Side-chain swaps in a minibinder against an ASCH domain protein

The surface that this binder covers is made mostly of loops, with small contributions from helix and strand. It belongs to an ASCH domain-containing protein from Thermomonosporaceae, and the binder is a helical miniprotein of 80 residues. All structures and outcomes here are computed, and none has been confirmed by experiment.

Target sequence: MQAISVRQPWAFAIARGGKTVYNHALPTAYRGPLLIHASMRVDLASCDSPLIRSAGWDPSDPLATLGAVIALAELTDVCTAAVHGERCDCGPWAEPQRYHWRLADVRPLPRPIVALGRVDPWIPPPSLVSEVHAMLATAAKPATLDAGR

Starting binder: MKTIEELRAELTAKDFIEVRDAVKEMGKEEFLEFLKENNIKTNMTEDELDYHWEDFSAIEDYFEEEEILKILVYILKLIR

Co-folded model of the target and the binder:
């Protein structure tokens, strides 16, 4: 399992806003589970962009947090076309001249897990991975639906 | 009032914006004194601060995440 540290509002856009691409200067051979960590930084200029507004950005949202893991995703592919000046179908979140790390199966955490980030990509300590899995297992259980019977 | 640990656990982008606004109101000289008084480490020079101050851009790039955390939490305690 690996992790990436993403500035807000872009981390929120991945977690809740349907951002399916992480734009990176470097490729990776890694495929599999990817923790989405919100860094301590905010890209303030981007907070008002049309894409971020359409993603439902709210700076007061629990997942608009800083210095915390906010979601688990799946890294399924890395598109290299844009680095070579070629066209691709990576969608509106894809930037030119970047490797497009394509994300699927995004699962926002019900609560952020406090952590400081590292240089991308990084290997989360086993305790952080366990905490994320435990939290997602609890969030998936529909206890209120069972109570209504 | 909330402790440093409680503030840390609840930090959001709204808090970052609130701190940014408080630092701008404080002014360059007071912000530099704040950094010194709190032993906040930075590679930012006074010329770099002057360059970025008007639009308050890229200041956070001169700080490691641990130092950004200190700035956020300490300023929040001052203004709340």
């Amino acid at each position: 399992m690996q992790a990436i540290s993403v500035r807000q509002p872009w981390a929120f856009a991945i977690a809740r806003g349907g951002k399916t691409v992480y734009n990176h200067a470097l490729p990776t051979a890694y495929r599999g589970p990817l923790l989405i960590h919100a860094s301590m930084r905010v890209d303030l200029a981007s907070c008002d962009s049309p894409l971020i507004r359409s993603a439902g950005w709210d700076p007061s949202d629990p997942l608009a947090t800083l210095g915390a893991v906010i979601a688990l995703a799946e890294l399924t592919d890395v598109c290299t076309a844009a680095v070579h000046g070629e066209r691709c179908d990576c969608g509106p979140w894809a930037e030119p001249q970047r490797y497009h790390w394509r994300l699927a199966d995004v699962r926002p955490l019900p609560r952020p897990i406090v952590a400081l980030g590292r240089v991308d990509p990084w290997i989360p300590p086993p305790s952080l991975v366990s905490e994320v899995h435990a939290m997602l297992a609890t969030a998936a259980k529909p206890a209120t639906l069972d109570a209504g019977r | 009032m909330k402790t440093i640990e409680e503030l840390r656990a609840e930090l959001t982008a709204k808090d970052f914006i609130e701190v940014r606004d408080a630092v701008k109101e404080m002014g360059k000289e007071e912000f530099l004194e704040f950094l010194k008084e709190n032993n906040i480490k930075t590679n930012m020079t006074e010329d770099e601060l002057d360059y970025h101050w008007e639009d308050f851009s890229a200041i956070e790039d001169y700080f490691e995440e641990e130092e950004i955390l200190k700035i956020l939490v300490y300023i929040l305690k001052l203004i709340r």

At the start, binder helices 1 and 2 and the loop between them meet target Val42, Leu44, Trp57, Pro59 and the stretch from Ala64 to Gly67. Helices 5 and 6 and their connecting loop meet target Arg7, Ser39 to Arg41, Leu116 and Gly117. Each variant is made from the best design so far, called the baseline, and compared with it.

We begin with F16Y in helix 2, where binder Phe16 rests against target Val42, Leu44 and Leu66. The predicted consequence for complex formation is a gain, and the swap enters the baseline. Tyr16 keeps the same partners. Elsewhere, binder Ile17 reaches target Pro59 and binder Ser57 hydrogen-bonds to the backbone of Val42 and Leu44, while binder Thr12 loses its bond to Pro59. The added hydroxyl may adjust how the binder sits while the ring preserves the hydrophobic fit.

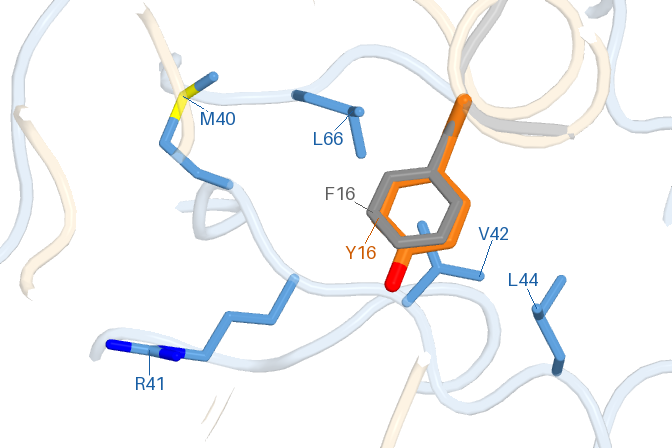
F16Y beside target Val42, Leu44 and Leu66, with the old side chain gray, the new one orange and target residues blue. These views use one predicted model apiece and draw its polar contacts as dashes; the text follows the consensus of the predictions, so the two can differ.

T12W comes paired with E65S. Binder Thr12, in a loop, grazes the target around Pro59 and Ala64 to Leu66. Binder Glu65, in helix 6, lies against target Ser39 and Met40, bonds to the Met40 backbone and forms a salt bridge with Arg41. With this pair, predicted binding suffers greatly, and the baseline stays. The variant cannot be placed reliably on the target. Crowding by tryptophan and loss of the glutamate's polar bonds are both plausible causes.

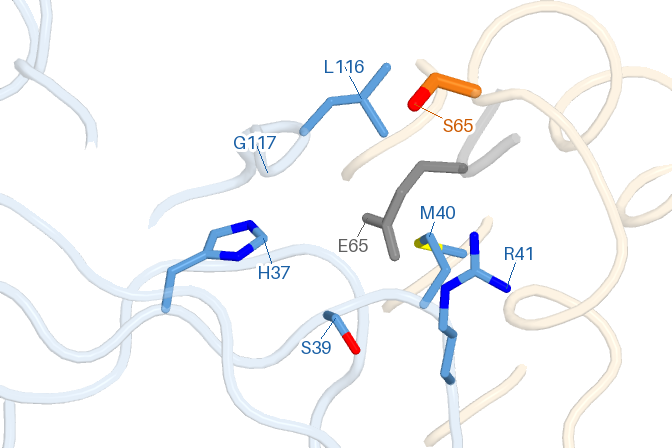
E65S near target Ser39, Met40 and Arg41, with the variant laid onto the earlier design's pose.

The next variant combines I4Y and L69E. Binder Ile4 in helix 1 has no lasting contact with the target, while Leu69 in helix 6 leans on target Met40. Judged against the baseline, the pair confers improved predicted binding, and both swaps are kept. Tyr4 likewise finds no partner, Glu69 still meets Met40, and binder Ser57 loses its bond to target Leu44. These contacts do not explain the gain.

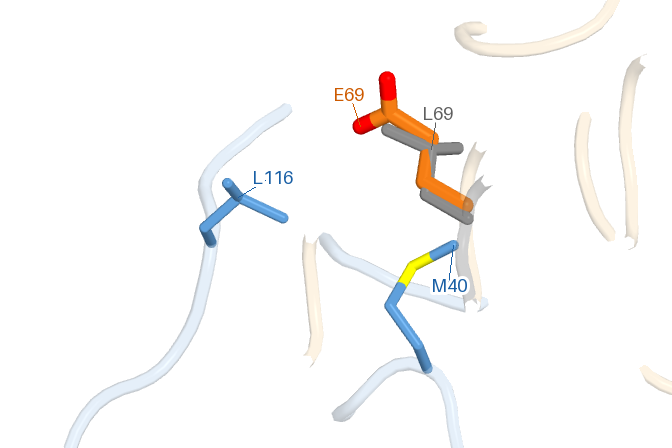
L69E with target Met40 and Leu116.

F63D changes the loop before helix 6, where the backbone of binder Phe63 hydrogen-bonds to target Arg41. In summary, the prediction is a setback, and the swap is dropped. Asp63 holds no persistent contact, and binder Glu60 and Glu65 also lose their hold on Arg41. An acid near an arginine might look attractive, but the phenyl ring probably helps shape the loop that presents these groups.

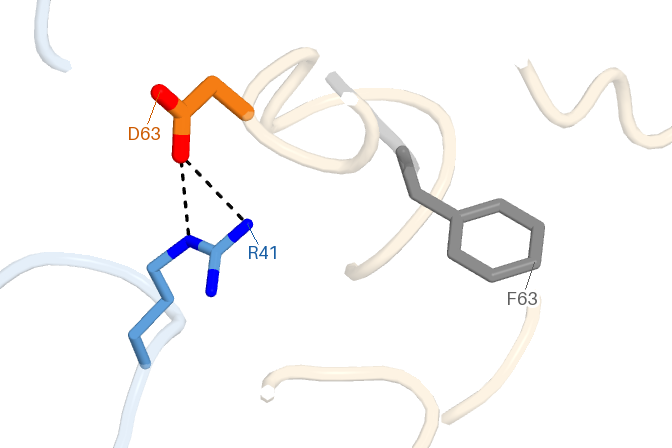
F63D and target Arg41, with the old binder laid onto the new pose.

L72W enlarges a helix 6 residue that only brushes target Met40 and Leu66. If this swap goes ahead, the baseline is expected to be by far the better binder, so leucine stays. Trp72 does press against both target residues, but binder Tyr16, Ile17 and Arg20 lose contact with target Leu66, Pro59 and Leu44, respectively. The bulky indole seems to gain its contacts at the expense of helix 2.

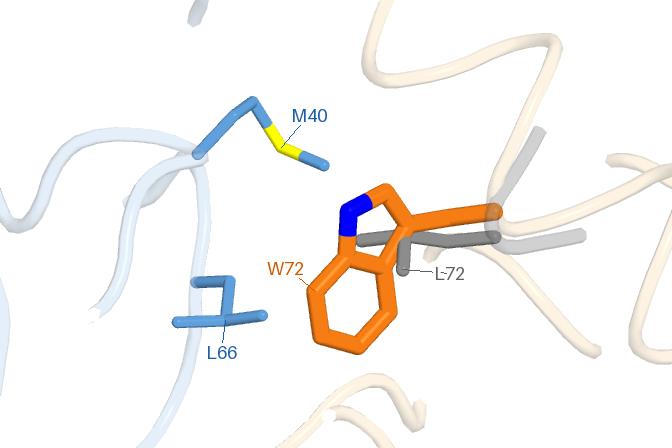
L72W with target Met40 and Leu66.

Now take K14W with E64Q. Binder Lys14 in helix 2 lies along target Pro59 and Ser60, with a main-chain hydrogen bond to Pro59, and binder loop residue Glu64 skims target Arg41. Modelled binding after these swaps is far worse than that of the baseline, and neither is kept. Trp14 retains its neighbours but loses the bond, Gln64 has no stable contact, and binder Leu11 loses its main-chain bond to target Leu66. Disturbed backbone pairing may be responsible, though neither swap can be singled out.

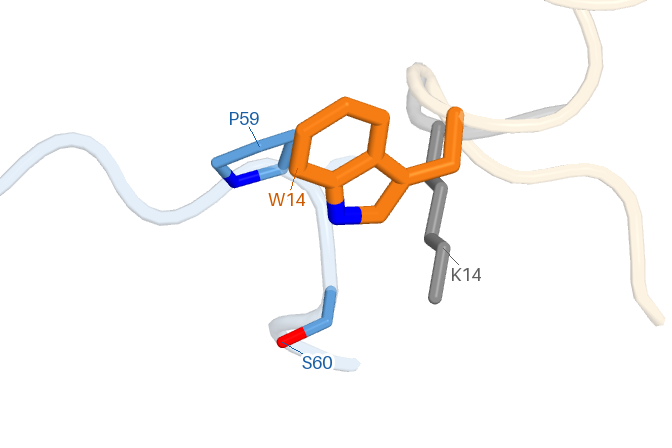
K14W with target Pro59 and Ser60.

T12L and E69W alter binder Thr12, lightly touching target Pro59 and Ala64 to Leu66, and binder Glu69, resting on target Met40. The computed consequence for the complex is a large loss, so the baseline stands. No dependable bound arrangement emerges. Position 12 has again received a larger side chain, which suggests limited room there, although Trp69 may contribute.

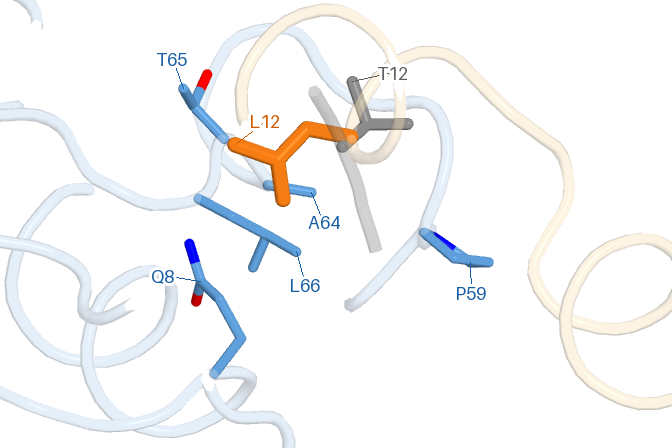
T12L near target Pro59, Ala64, Thr65 and Leu66, with the variant laid onto the earlier design's pose.

K14S shortens the binder lysine that lies along target Pro59 and Ser60. As for this swap, predicted binding is essentially unaffected, and the baseline keeps lysine. Ser14 preserves both contacts and the main-chain bond to Pro59. Neither the length nor the charge of lysine appears necessary here.

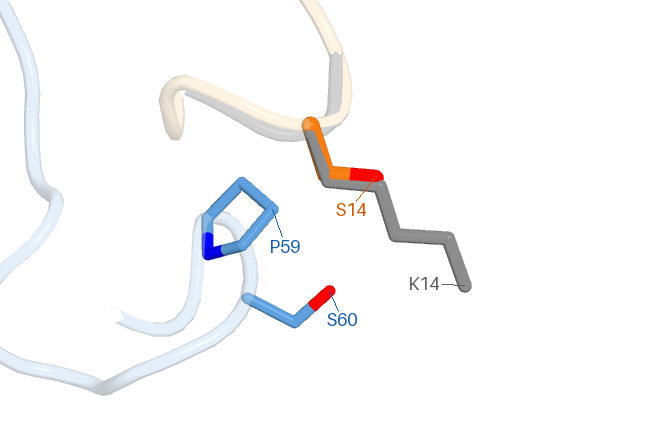
K14S with target Pro59 and Ser60.

I68A trims a helix 6 side chain that sits against target Met40 and Arg41. Judged against the baseline, it confers little change in modelled binding and is not adopted. Ala68 scarcely reaches either residue, while binder Glu65 gains a bond to the backbone of target Gly117. That bond may compensate, or the isoleucine contacts may simply be worth little.

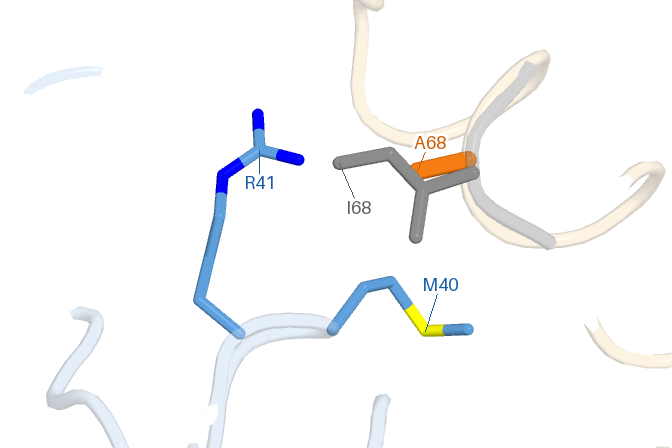
I68A with target Met40 and Arg41.

S57D, E60I and K77L arrive together. In helix 5, binder Ser57 bonds to the backbone of target Val42, and binder Glu60 lies against target Arg41 and bonds to it through its own backbone. Binder Lys77 in helix 6 has no regular target partner. The prediction, in summary, is an improvement, and all three join the baseline.

Asp57 touches target Leu44 and bonds to its backbone, despite the like charge of target Asp43 nearby. Ile60 keeps the backbone bond to Arg41, and Leu77 stays off the interface. Arg41 now forms its salt bridge with binder Asp61 in place of Glu65. Removing a competing acid at position 60 may favor that pairing, but the credit belongs to the set.

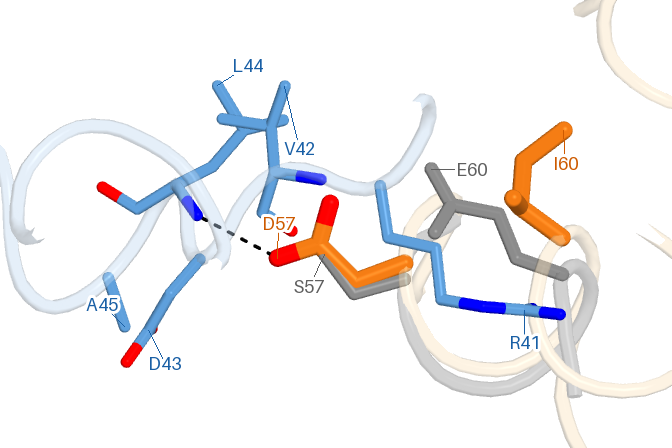
S57D and E60I along target Arg41 to Ala45.

Next come T12F and D57I, replacing the binder threonine that grazes the target from Pro59 to Leu66 and the aspartate bonded to target Leu44. If they go ahead, the baseline is predicted to bind far better than the variant, so both are set aside. Phe12 meets target Pro62, and binder Ala13 loses its main-chain bond to Pro59. Ile57 still touches Leu44, but its side chain cannot hydrogen-bond. A displaced loop and the missing polar bond could each matter.

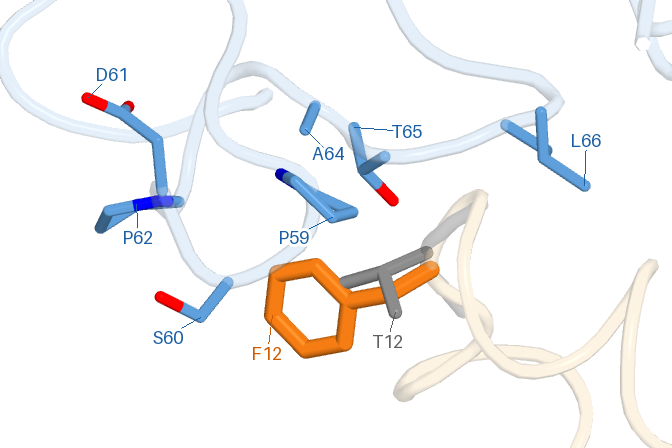
T12F among target Pro59 to Pro62 and Ala64 to Leu66.

Another variant carries A13I, E64M and L72M. Binder Ala13 in helix 2 nestles against target Trp57 and Pro59, with main-chain bonds to Pro59 and Ala64. Binder Glu64 skims target Arg41, and Leu72 brushes target Met40 and Leu66. Expected binding after these swaps is on par with the baseline, which is retained. Ile13 gives up those bonds and contacts target Gln8, Val42 and Trp57. Met64 remains marginal, and Met72 settles on Met40. New side-chain contacts may offset the lost backbone pairing.

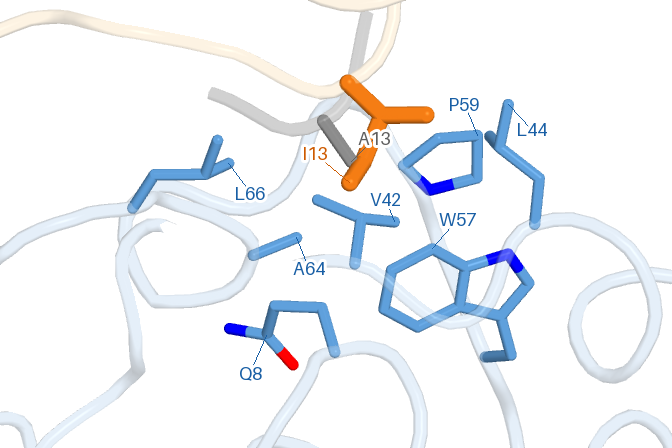
A13I with target Gln8, Val42, Trp57, Pro59 and Ala64.

Consider L11K, D61H and E69W. Binder loop residue Leu11 touches target Met40 and pairs with the Leu66 backbone, binder Asp61 in helix 5 forms salt bridges with target Arg7 and Arg41, and binder Glu69 rests on Met40. The predicted consequence for binding is a loss, and the baseline is unchanged. Lys11 keeps the leucine's contacts, but His61 makes neither salt bridge and Trp69 hardly meets Met40. Lost charge pairing is a likely contributor, though it is not tested alone.

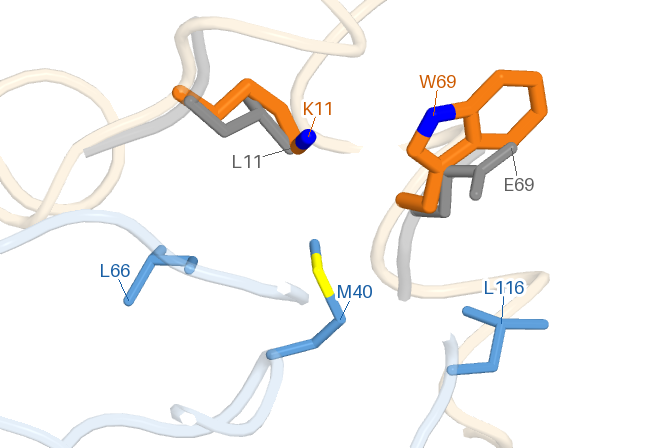
L11K and E69W with target Met40, Leu66 and Leu116.

K14F returns to the binder lysine beside target Pro59 and Ser60. Here computed binding is about the same, and lysine remains. Phe14 loses Ser60 but keeps both the contact and the main-chain bond with Pro59. Serine and phenylalanine preserve that bond whereas the tryptophan variant does not, so the backbone probably matters more than the side chain.

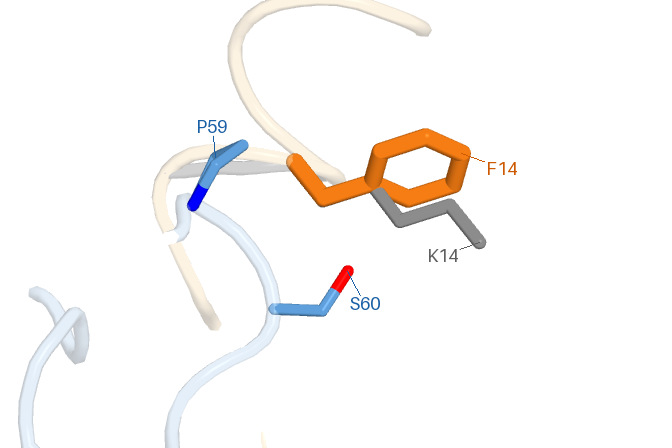
K14F with target Pro59 and Ser60.

I60R, F63Y and I68T all border target Arg41. Binder Ile60 and Phe63 bond to it through their backbones, and Ile68 lies against it and target Met40. Judged against the baseline, the trio confers greatly diminished predicted binding and is discarded. Both backbone bonds disappear, Arg60 puts a positive charge beside Arg41, and Thr68 retains only Met40. Repulsion and an altered loop are the likelier causes, since alanine is tolerated at position 68.

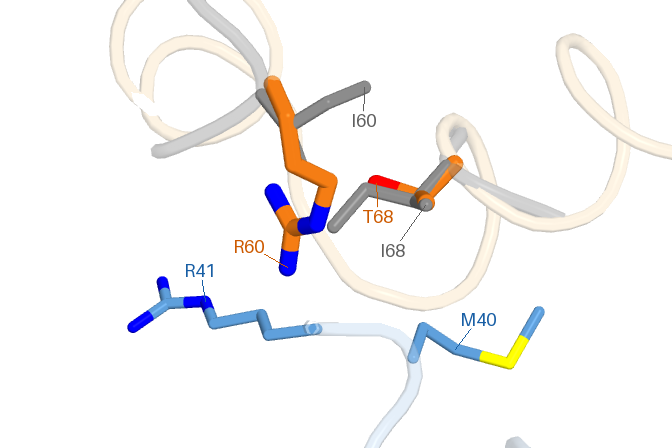
I68T and I60R with target Met40 and Arg41.

E64N, E65F and L72R form another set. Binder Glu65 lies on target Ser39 and Met40 and bonds to the backbones of Met40 and Gly117. Binder Glu64 only skims target Arg41, as Leu72 does Met40 and Leu66. The prediction amounts to a severe setback, and the baseline holds. The binder's placement is too uncertain for contacts to be read. Phenylalanine cannot supply the glutamate's hydrogen bonds, and arginine brings charge to a hydrophobic patch, so either may be at fault.

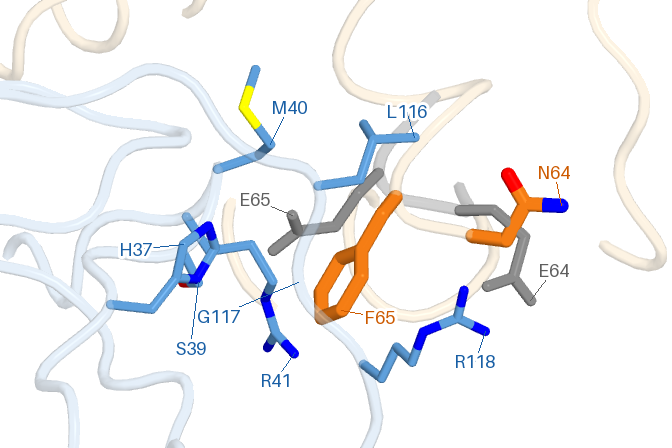
E65F and E64N near target Ser39, Met40, Arg41 and Gly117, with the variant laid onto the earlier design's pose.

Y16R replaces the binder ring that covers target Val42, Leu44 and Leu66. If this swap goes ahead, the baseline is expected to be the better binder, so tyrosine stays. Arg16 reaches Val42 and Leu66 but loses Leu44. A flexible, charged chain probably covers this nonpolar patch less well than an aromatic ring.

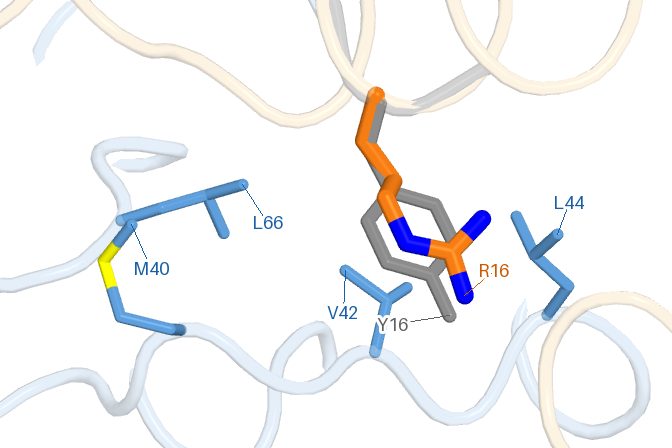
Y16R with target Met40, Val42, Leu44 and Leu66.

The best design overall carries I4Y, F16Y, S57D, E60I, L69E and K77L. It is predicted to bind far better than the start, and its interface is modelled with confidence.

Final binder: MKTYEELRAELTAKDYIEVRDAVKEMGKEEFLEFLKENNIKTNMTEDELDYHWEDFDAIIDYFEEEEIEKILVYILLLIR

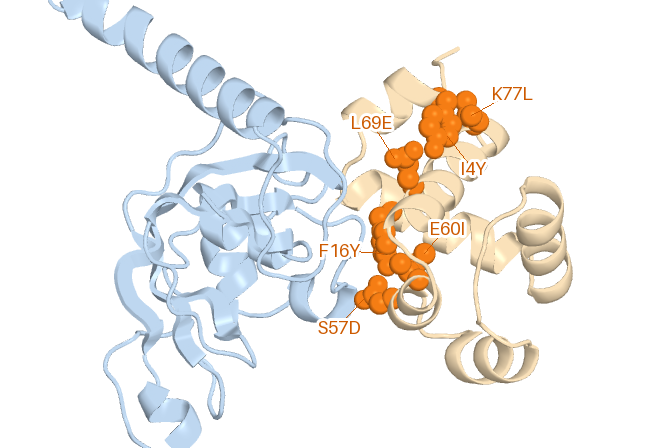
The whole final complex, with the target pale blue, the binder pale orange and side chains that differ from the start as orange spheres.

On one side of the site, the predictions favor an aromatic ring at binder position 16, with tyrosine the best of those tried, over target Val42, Leu44 and Leu66. Nearby, binder residues 11, 13 and 14 pair their backbones with target Leu66, Ala64 and Pro59. Position 14 accepts lysine, serine or phenylalanine, but position 12 seems best kept small: every variant enlarging it fares far worse, although each includes a second swap.

On the other side, the predictions favor acidic and hydrogen-bonding groups: binder Asp57 at the target Leu44 backbone, binder Asp61 with target Arg7 and Arg41, and binder Glu65 at the backbones of target Met40 and Gly117. The evidence for these comes from combined swaps. Binder Phe63 is worth retaining, along with the backbone bonds from positions 60 and 63 to Arg41, while position 68 can shrink to alanine. The predictions argue against tryptophan at 72, aspartate at 63 and arginine at 16, and less directly against tryptophan at 69 or a positive charge beside target Arg41.